Replacements in an antibody Fv designed against ArsR

The target is the bacterial regulatory protein ArsR.

Target sequence: MARQLVHPDLRNVSIAQVLSALGDPARLRIMTVLGDGEEHPRGDFDIGVGPSTLSHHMKTLREAGLTQHRLEGTRCFVSLRKDAMRRFPELLESVLEAFTAEVSGVLRTTPR

Starting Fv, with VH and VL each numbered sequentially: VH: QVQLQESGPGLVKPSETLSLTCTVSGFSVSLFPGHWVRQAPGKGLEWLGVIKRKGKTYYNTPFTSRLTISVDTSKNQFSLKLSSVTAADTAVYYCARSILGFIDHWGQGTLVTVSS VL: EIVLTQSPDFQSVTPKEKVTITCRASQSVDYDLHWYQQKPDQSPKLLIKHADLLQSGIPSRFSGSGSGTDFTLTINSLEAEDAATYYCQQSDSTQLTFGQGTKLEIK

Predicted starting complex, target first:
Amino acid sequence: MARQLVHPDLRNVSIAQVLSALGDPARLRIMTVLGDGEEHPRGDFDIGVGPSTLSHHMKTLREAGLTQHRLEGTRCFVSLRKDAMRRFPELLESVLEAFTAEVSGVLRTTPR
Amino acid sequence: QVQLQESGPGLVKPSETLSLTCTVSGFSVSLFPGHWVRQAPGKGLEWLGVIKRKGKTYYNTPFTSRLTISVDTSKNQFSLKLSSVTAADTAVYYCARSILGFIDHWGQGTLVTVSS
Amino acid sequence: EIVLTQSPDFQSVTPKEKVTITCRASQSVDYDLHWYQQKPDQSPKLLIKHADLLQSGIPSRFSGSGSGTDFTLTINSLEAEDAATYYCQQSDSTQLTFGQGTKLEIK
């Protein structure tokens, strides 16, 4: 028995809402997992937080229109929302690139 | 800055195993999908397979019995092994990284010739 | 397997003309269609991502359009350096595929 999860209409999502949702290290780690463009079960998000904290972050990303959540029985599968990728493509690419560089210990110190 | 570089033997005898390594810098191989793509002389691009986080692999159907892609996260490398090669496996082999479904960085490519 | 068929296979063109290359998918790939340029003895280079989004650093004379099964790459005033082979690639499936390629030569 599958529940329906509510996804926002992207016409009602602002850039400020998107940036707010991305302004958290845990949510950035979730986005990095989703950066392959694939659907992921909940177990793929081993990001160093407890289950209830993960659920909160997942809801925040879903309500910002960034992630698509599909229920299959008791399992939840999460992907980057394809129409969000079309609306904010350079933002999402840049955020993934920048955060991955930060986490890898590669900091940009070269003067501009 | 993201870089990928292929390495391995340029000549492999028929029936043997072709083995290549992609050395990656500027990102962690465990965070982005790593692809192998080849191009026979004068031909188009042929996707071979991908390795994703947690070492999960997906192979192009014709290669499922001969192809192994693996990762060594401690060396920030991923590798290709193609067994039982023939002259039809002569090609330039590229490693590549994808993000959001598109390939944004390619290695320089390495020619592997299968010849006795 | 999603088959991508490009047209034409080859085209000889005059500088400053408009060039159109098509890519047709055997089933819908939504907007998950990307275009690459490959010059002789070089690695492919990304031009267009997600059907119509120009990659940073690519000249504005390049553009993409389409969705679903029918996609177009346009070069709107061909330059001599645009002589190359062009490939489309889909990422709607985990099994990625490339079109067979379109070779452009300059007269």
């Amino acid at each position: 028995m599958a529940r329906q999860l509510v996804h926002p209409d992207l016409r009602n999502v602002s850039i400020a809402q998107v940036l707010s949702a991305l302004g958290d290290p845990a949510r950035l780690r979730i986005m990095t997992v989703l950066g392959d463009g694939e659907e992921h079960p909940r177990g793929d998000f081993d990001i160093g937080v407890g289950p209830s904290t993960l659920s909160h972050h997942m809801k925040t990303l879903r309500e910002a229109g960034l992630t698509q959540h599909r229920l299959e029985g008791t399992r939840c599968f999460v992907s980057l929302r394809k129409d969000a990728m079309r609306r904010f493509p350079e933002l999402l690419e840049s955020v993934l690139e920048a955060f991955t560089a930060e986490v890898s210990g590669v900091l940009r110190t070269t003067p501009r | 800055q993201v870089q990928l570089q292929e390495s391995g033997p340029g000549l492999v005898k028929p029936s043997e195993t072709l083995s290549l390594t992609c050395t990656v810098s500027g990102f962690s191989v465990s965070l982005f999908p790593g692809h192998w793509v080849r191009q026979a002389p004068g031909k188009g691009l042929e996707w071979l397979g991908v390795i994703k986080r947690k070492g999960k692999t997906y192979y192009n159907t014709p290669f499922t019995s001969r192809l192994t892609i693996s990762v060594d996260t401690s060396k920030n490398q991923f590798s290709l092994k193609l067994s039982s090669v023939t002259a039809a496996d002569t090609a330039v082999y590229y490693c590549a990284r994808s993000i959001l479904g598109f390939i944004d960085h390619w290695g320089q490519g390495t020619l592997v010739t299968v010849s006795s | 397997e999603i088959v991508l068929t490009q047209s034409p296979d080859f085209q000889s063109v005059t500088p400053k003309e408009k060039v159109t290359i098509t890519c047709r998918a055997s089933q819908s790939v939504d907007y998950d269609l990307h275009w690459y340029q490959q010059k002789p003895d070089q690695s492919p280079k990304l031009l267009i991502k997600h059907a119509d989004l120009l990659q940073s650093g690519i000249p504005s004379r390049f553009s993409g359009s389409g969705s679903g099964t029918d996609f177009t790459l346009t070069i709107n005033s061909l330059e001599a350096e645009d002589a190359a082979t062009y490939y489309c690639q889909q990422s709607d499936s985990t099994q990625l595929t490339f079109g067979q390629g379109t070779k452009l030569e300059i007269k």

All structures and effects on binding described here are estimates from a structure prediction model, not measured results.

Mutant 1. The variant with Y to K at VL position 31 will presumably bind far more weakly than the current lead, which is the starting design. In CDR-L1, Y31 rests against target R86, whereas the lysine variant cannot be placed reliably on the target. A positive charge next to an arginine is a plausible source of repulsion.

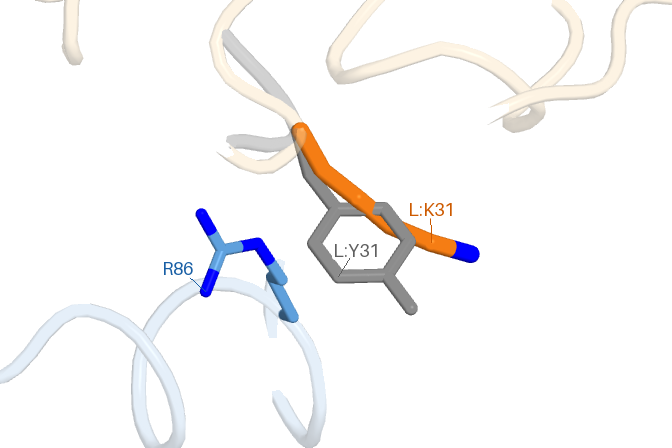
Y to K at VL position 31 beside target R86, with the old side chain in gray, the new one in orange and the target in blue. Dashes in these pictures mark polar contacts in a single prediction; some don't hold up in repeat predictions, and the text doesn't count them.

Mutant 2. We would call K to Y at VH position 52 a heavy loser for predicted binding. This CDR-H2 lysine lies against target E38 and forms a salt bridge with it. Tyrosine cannot supply that charge pairing, which may be why no dependable complex emerges.

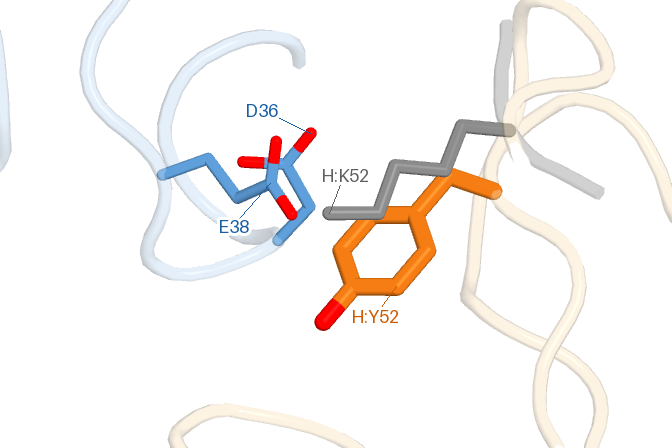
K to Y at VH position 52, near target D36 and E38.

Mutant 3. P to N at VH position 33 with D to K at VL position 92: predicted binding is sharply down against the current lead. VH P33 sits against target D36, while VL D92 only grazes target K82. The mutant's binding mode is uncertain. Removing proline could loosen CDR-H1, and the new CDR-L3 lysine could repel K82, but the two effects cannot be separated.

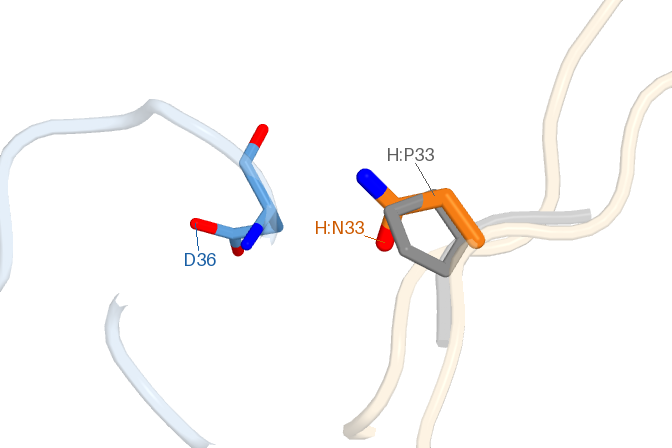
P to N at VH position 33, near target D36.

Mutant 4. According to the prediction, L to V at VL position 53 makes the binder no better or worse at holding the target. Both side chains meet target P89 from CDR-L2, so the smaller hydrophobic group appears sufficient. An added contact between VH I99 and target E93 brings no evident benefit, and leucine is retained.

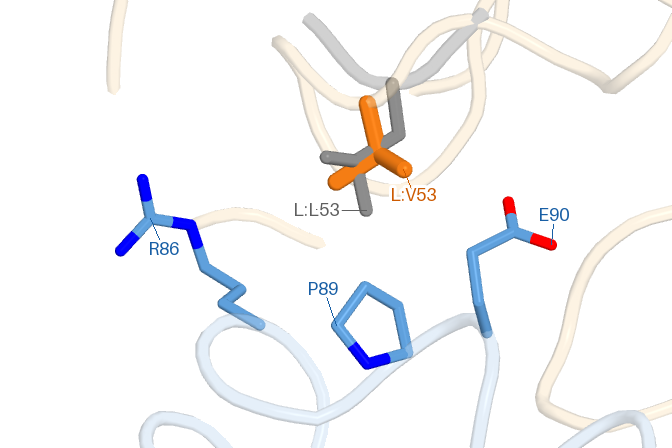
L to V at VL position 53, with target R86, P89 and E90.

Mutant 5. The variant with Y to D at VL position 31 is expected to bind on par with the current lead. Aspartate trades the ring's packing against target R86 for salt bridges to both K82 and R86. Other contacts shift, including gains at target M85 and a lost hydrogen bond from VL T94 to target E38. This basic patch seems to accept an aromatic or acidic partner while disfavoring lysine. Tyrosine stays.

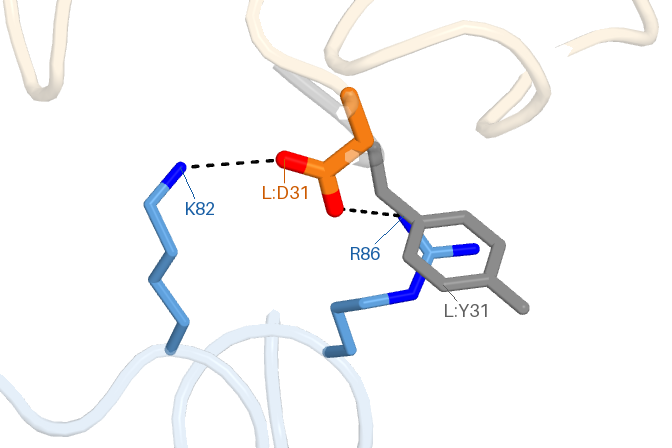
Y to D at VL position 31, with target K82 and R86.

Mutant 6. We would call F to N at VH position 102 a major loss for modelled binding. The CDR-H3 phenylalanine leans on target E93, and with asparagine the Fv finds no well-defined position. The small polar side chain probably cannot replace the ring's broad packing surface.

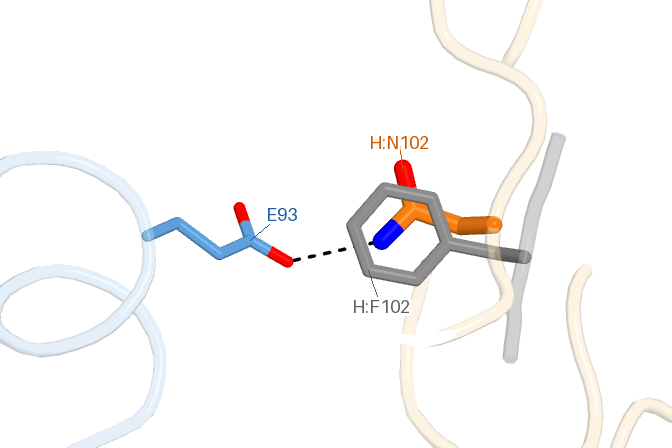
F to N at VH position 102, beside target E93.

Mutant 7. K to L at VH position 52 with L to R at VH position 100: computed binding is far below that of the current lead. K52 pairs with target E38, while L100 contacts target E93 and L96 and makes a backbone hydrogen bond to G35. No trustworthy arrangement is obtained for the mutant. Either losing the salt bridge or putting a charge on a partly hydrophobic surface could be responsible.

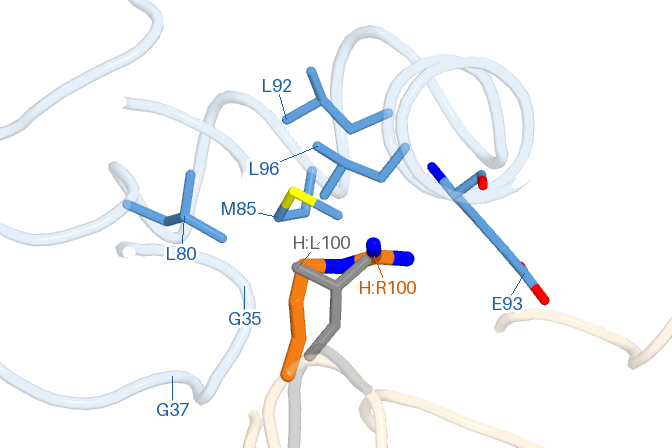
L to R at VH position 100, among target G35, L80, M85, L92, E93 and L96.

Mutant 8. According to the prediction, P to N at VH position 33 with L to Y at VL position 53 makes the binder much worse at holding the target. The original residues touch target D36 and P89, respectively, and the new contacts cannot be assigned. Both mutants carrying VH N33 fare badly, which casts suspicion on it, although it is not tested alone and the bulky tyrosine may also interfere.

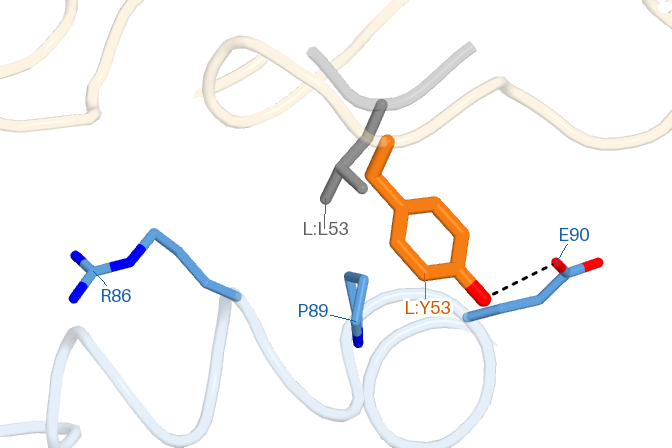
L to Y at VL position 53, with target R86, P89 and E90.

Mutant 9. The variant with G to K at VH position 101 is predicted to bind far more strongly than the current lead. Glycine hardly reaches target D36, whereas lysine forms a backbone-to-backbone hydrogen bond with it and lies against G37. Neighboring VH L100 also settles onto target G35, although VL T94 loses its hydrogen bond to target E38. The long, positive side chain plausibly suits this acidic loop. This mutant becomes the current lead.

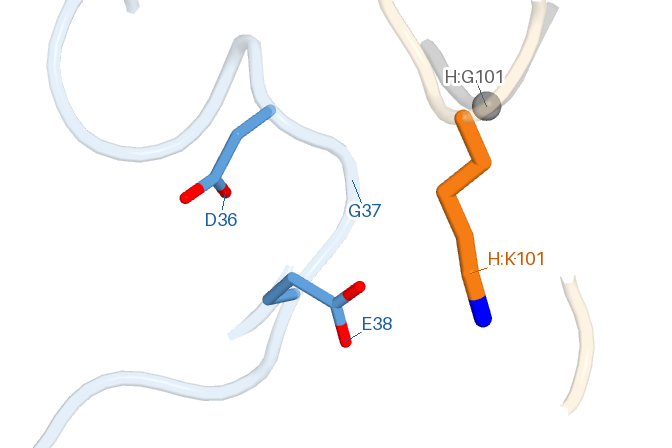
G to K at VH position 101, alongside target D36, G37 and E38.

Mutant 10. We would call G to Q at VH position 34 a winner for predicted binding. Neither residue makes a persistent contact with the target, but nearby VH F32 gains one with target G35. The benefit is therefore probably indirect, perhaps through better support for CDR-H1. Q34 joins K101 in the current lead.

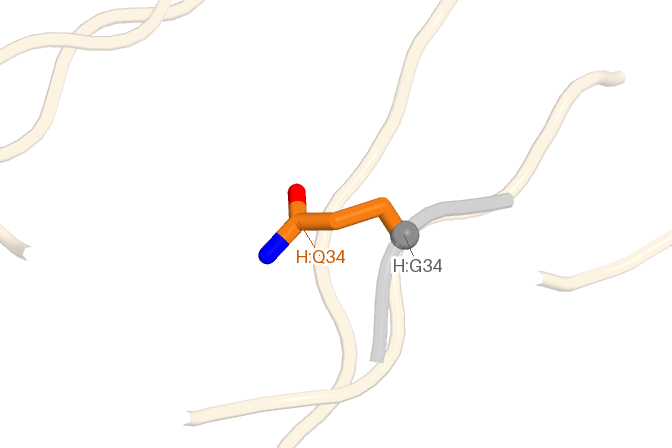
G to Q at VH position 34, with no target residue close enough to draw.

Mutant 11. K to T at VH position 101: modelled binding is steeply down against the current lead. Lysine rests on target G37, while threonine only brushes G35, D36 and G37. VH F32 and L100 also lose their packing against target G35. A short, branched side chain apparently fails to keep the Fv seated on this loop.

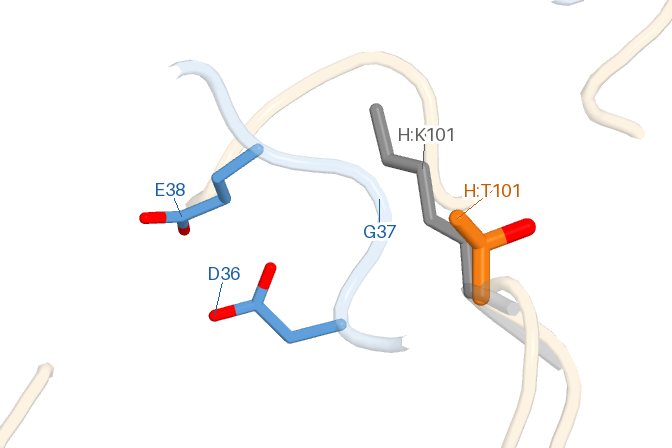
K to T at VH position 101, alongside target D36, G37 and E38.

Mutant 12. According to the prediction, S to H at VH position 28 with L to Y at VH position 100 makes the binder worse at holding the target. Histidine touches target S104 but lacks the backbone hydrogen bond seen with serine. Tyrosine keeps the backbone bond to target G35, yet shifts from E93 and L96 toward G37, L80 and M85. VL H50 also loses its hydrogen bond to target R86. The ring may fit poorly in leucine's place, though either replacement could carry the cost.

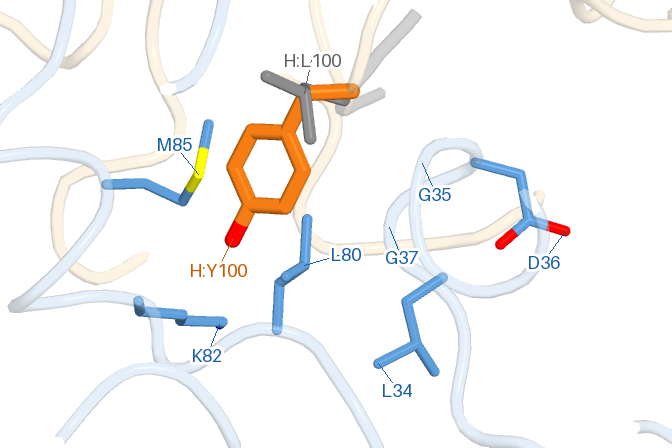
L to Y at VH position 100, with target residues including G35, G37, L80 and M85.

Mutant 13. The variant with I to Y at VH position 99 and K to H at VL position 49 will presumably bind about as well as the current lead. Tyrosine keeps isoleucine's contact with target L96 and adds G35 and E93. Histidine gives up the framework lysine's salt bridge to target E93 and only skims M85. A gain and a loss may cancel here, and neither replacement is carried forward.

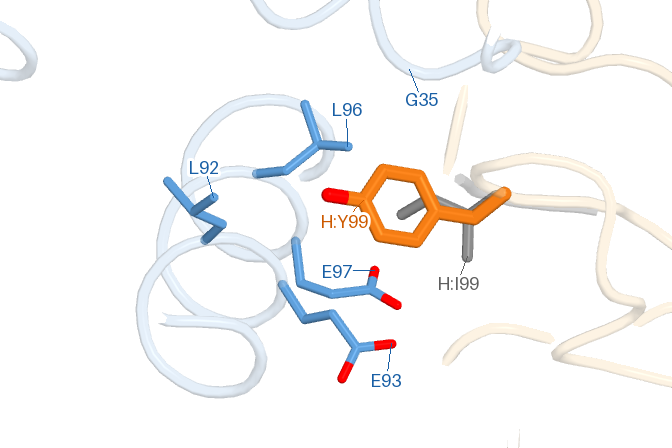
I to Y at VH position 99, with target G35, L92, E93, L96 and E97.

Mutant 14. We would call F to Y at VH position 102 with D to N at VH position 104 a winning pair for computed binding. Tyrosine preserves the ring contact with target E93 and adds a hydrogen bond to it. Asparagine removes a negative charge close to target E97 and hydrogen bonds to that residue instead. VH I99 and L100 extend to target E97 and L92, respectively, and VL Q55 gains a hydrogen bond to target E93. Both replacements appear to suit this acidic helix, but their separate contributions are unknown. Both enter the current lead.

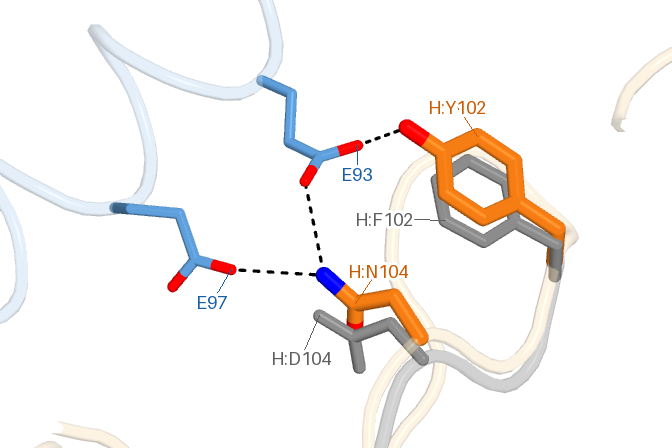
F to Y at VH position 102 and D to N at VH position 104, with target E93 and E97.

Mutant 15. K to L at VH position 101: predicted binding is down against the current lead. Leucine still covers target G37 and makes a backbone hydrogen bond with D36, so the local contacts do not explain the decline. Elsewhere, two polar contacts appear, while VH I99 and L100 lose target E97 and L92, respectively. Lysine's advantage may lie partly in its charge near target D36 and E38.

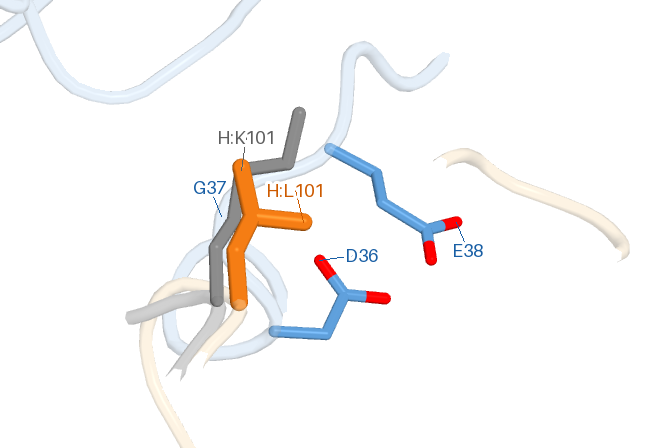
K to L at VH position 101, alongside target D36, G37 and E38.

Mutant 16. According to the prediction, L to D at VH position 31 with K to G at VH position 101 leaves the binder far less able to hold the target. Aspartate retains leucine's contact with target T100 but not T32, and glycine makes no lasting contact in place of lysine's with target G37. VH S28 and F32 lose contacts too. The return to glycine probably contributes, given mutant 9, but the share due to aspartate is unresolved.

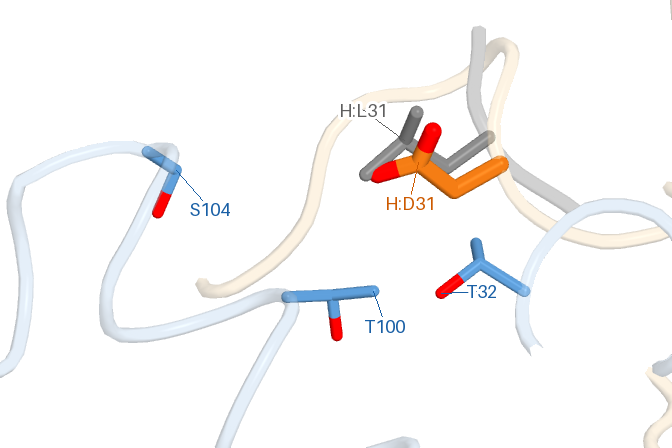
L to D at VH position 31, with target T32, T100 and S104.

Mutant 17. The variant with L to M at VH position 100 is expected to bind much like the current lead. Methionine keeps the backbone hydrogen bond to target G35 and the contacts with M85, L92, E93 and L96, while exchanging packing at G35 for L80. A flexible hydrophobic chain of similar size seems to serve equally well. Leucine is kept.

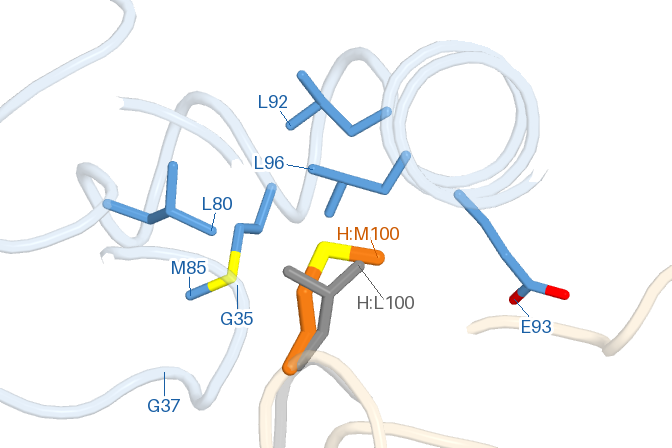
L to M at VH position 100, among target G35, L80, M85, L92, E93 and L96.

Mutant 18. We would call S to N at VH position 28 neutral for predicted binding. Both small polar residues support a backbone hydrogen bond with target S104, and no other contacts change, which likely accounts for the tie. The current lead stands.

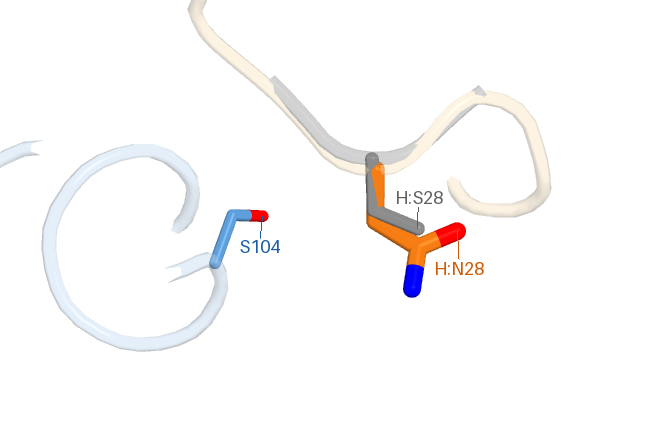
S to N at VH position 28, beside target S104.

The best design overall is mutant 14, which has a confidently modelled interface and is predicted to bind far better than the starting Fv. Its replacements are all in VH: G to Q at position 34, G to K at position 101, F to Y at position 102 and D to N at position 104.

Final sequence: VH: QVQLQESGPGLVKPSETLSLTCTVSGFSVSLFPQHWVRQAPGKGLEWLGVIKRKGKTYYNTPFTSRLTISVDTSKNQFSLKLSSVTAADTAVYYCARSILKYINHWGQGTLVTVSS VL: EIVLTQSPDFQSVTPKEKVTITCRASQSVDYDLHWYQQKPDQSPKLLIKHADLLQSGIPSRFSGSGSGTDFTLTINSLEAEDAATYYCQQSDSTQLTFGQGTKLEIK

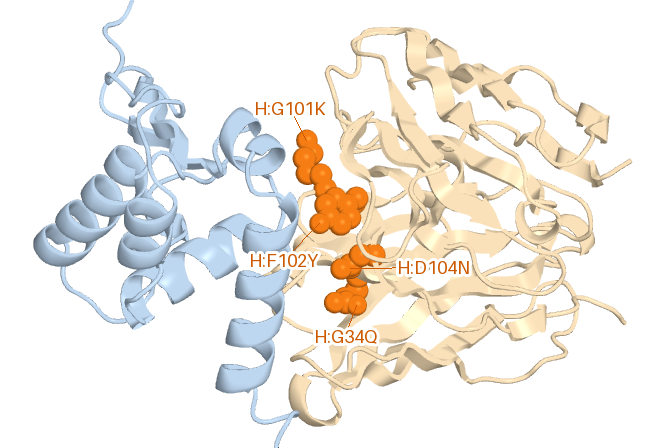
The final complex, with the target in pale blue, the binder in pale orange and the side chains that differ from the start as orange spheres.

The predictions favor a CDR-H3 that engages both the target loop around D36 to E38 and the helix bearing E93, L96 and E97. At the loop, they favor lysine at VH 52 and VH 101, with glycine, threonine and leucine all inferior at 101. VH 100 suits leucine or methionine, which combine hydrophobic packing with a backbone bond to target G35. At the helix, they favor an aromatic ring at VH 102, best as tyrosine paired with neutral asparagine at VH 104, so that both target glutamates receive hydrogen bonds. In CDR-H1, glutamine at VH 34 appears to help indirectly, next to the packing residues L31, F32 and P33.

On the VL side, the predictions accept tyrosine or aspartate at position 31 facing target K82 and R86, and leucine or valine at position 53 against target P89. They argue most clearly against lysine at VL 31, tyrosine at VH 52, asparagine at VH 102 and a short side chain at VH 101. Aspartate at VH 31, asparagine at VH 33 and arginine or tyrosine at VH 100 also warrant caution, although that evidence comes only from double mutants.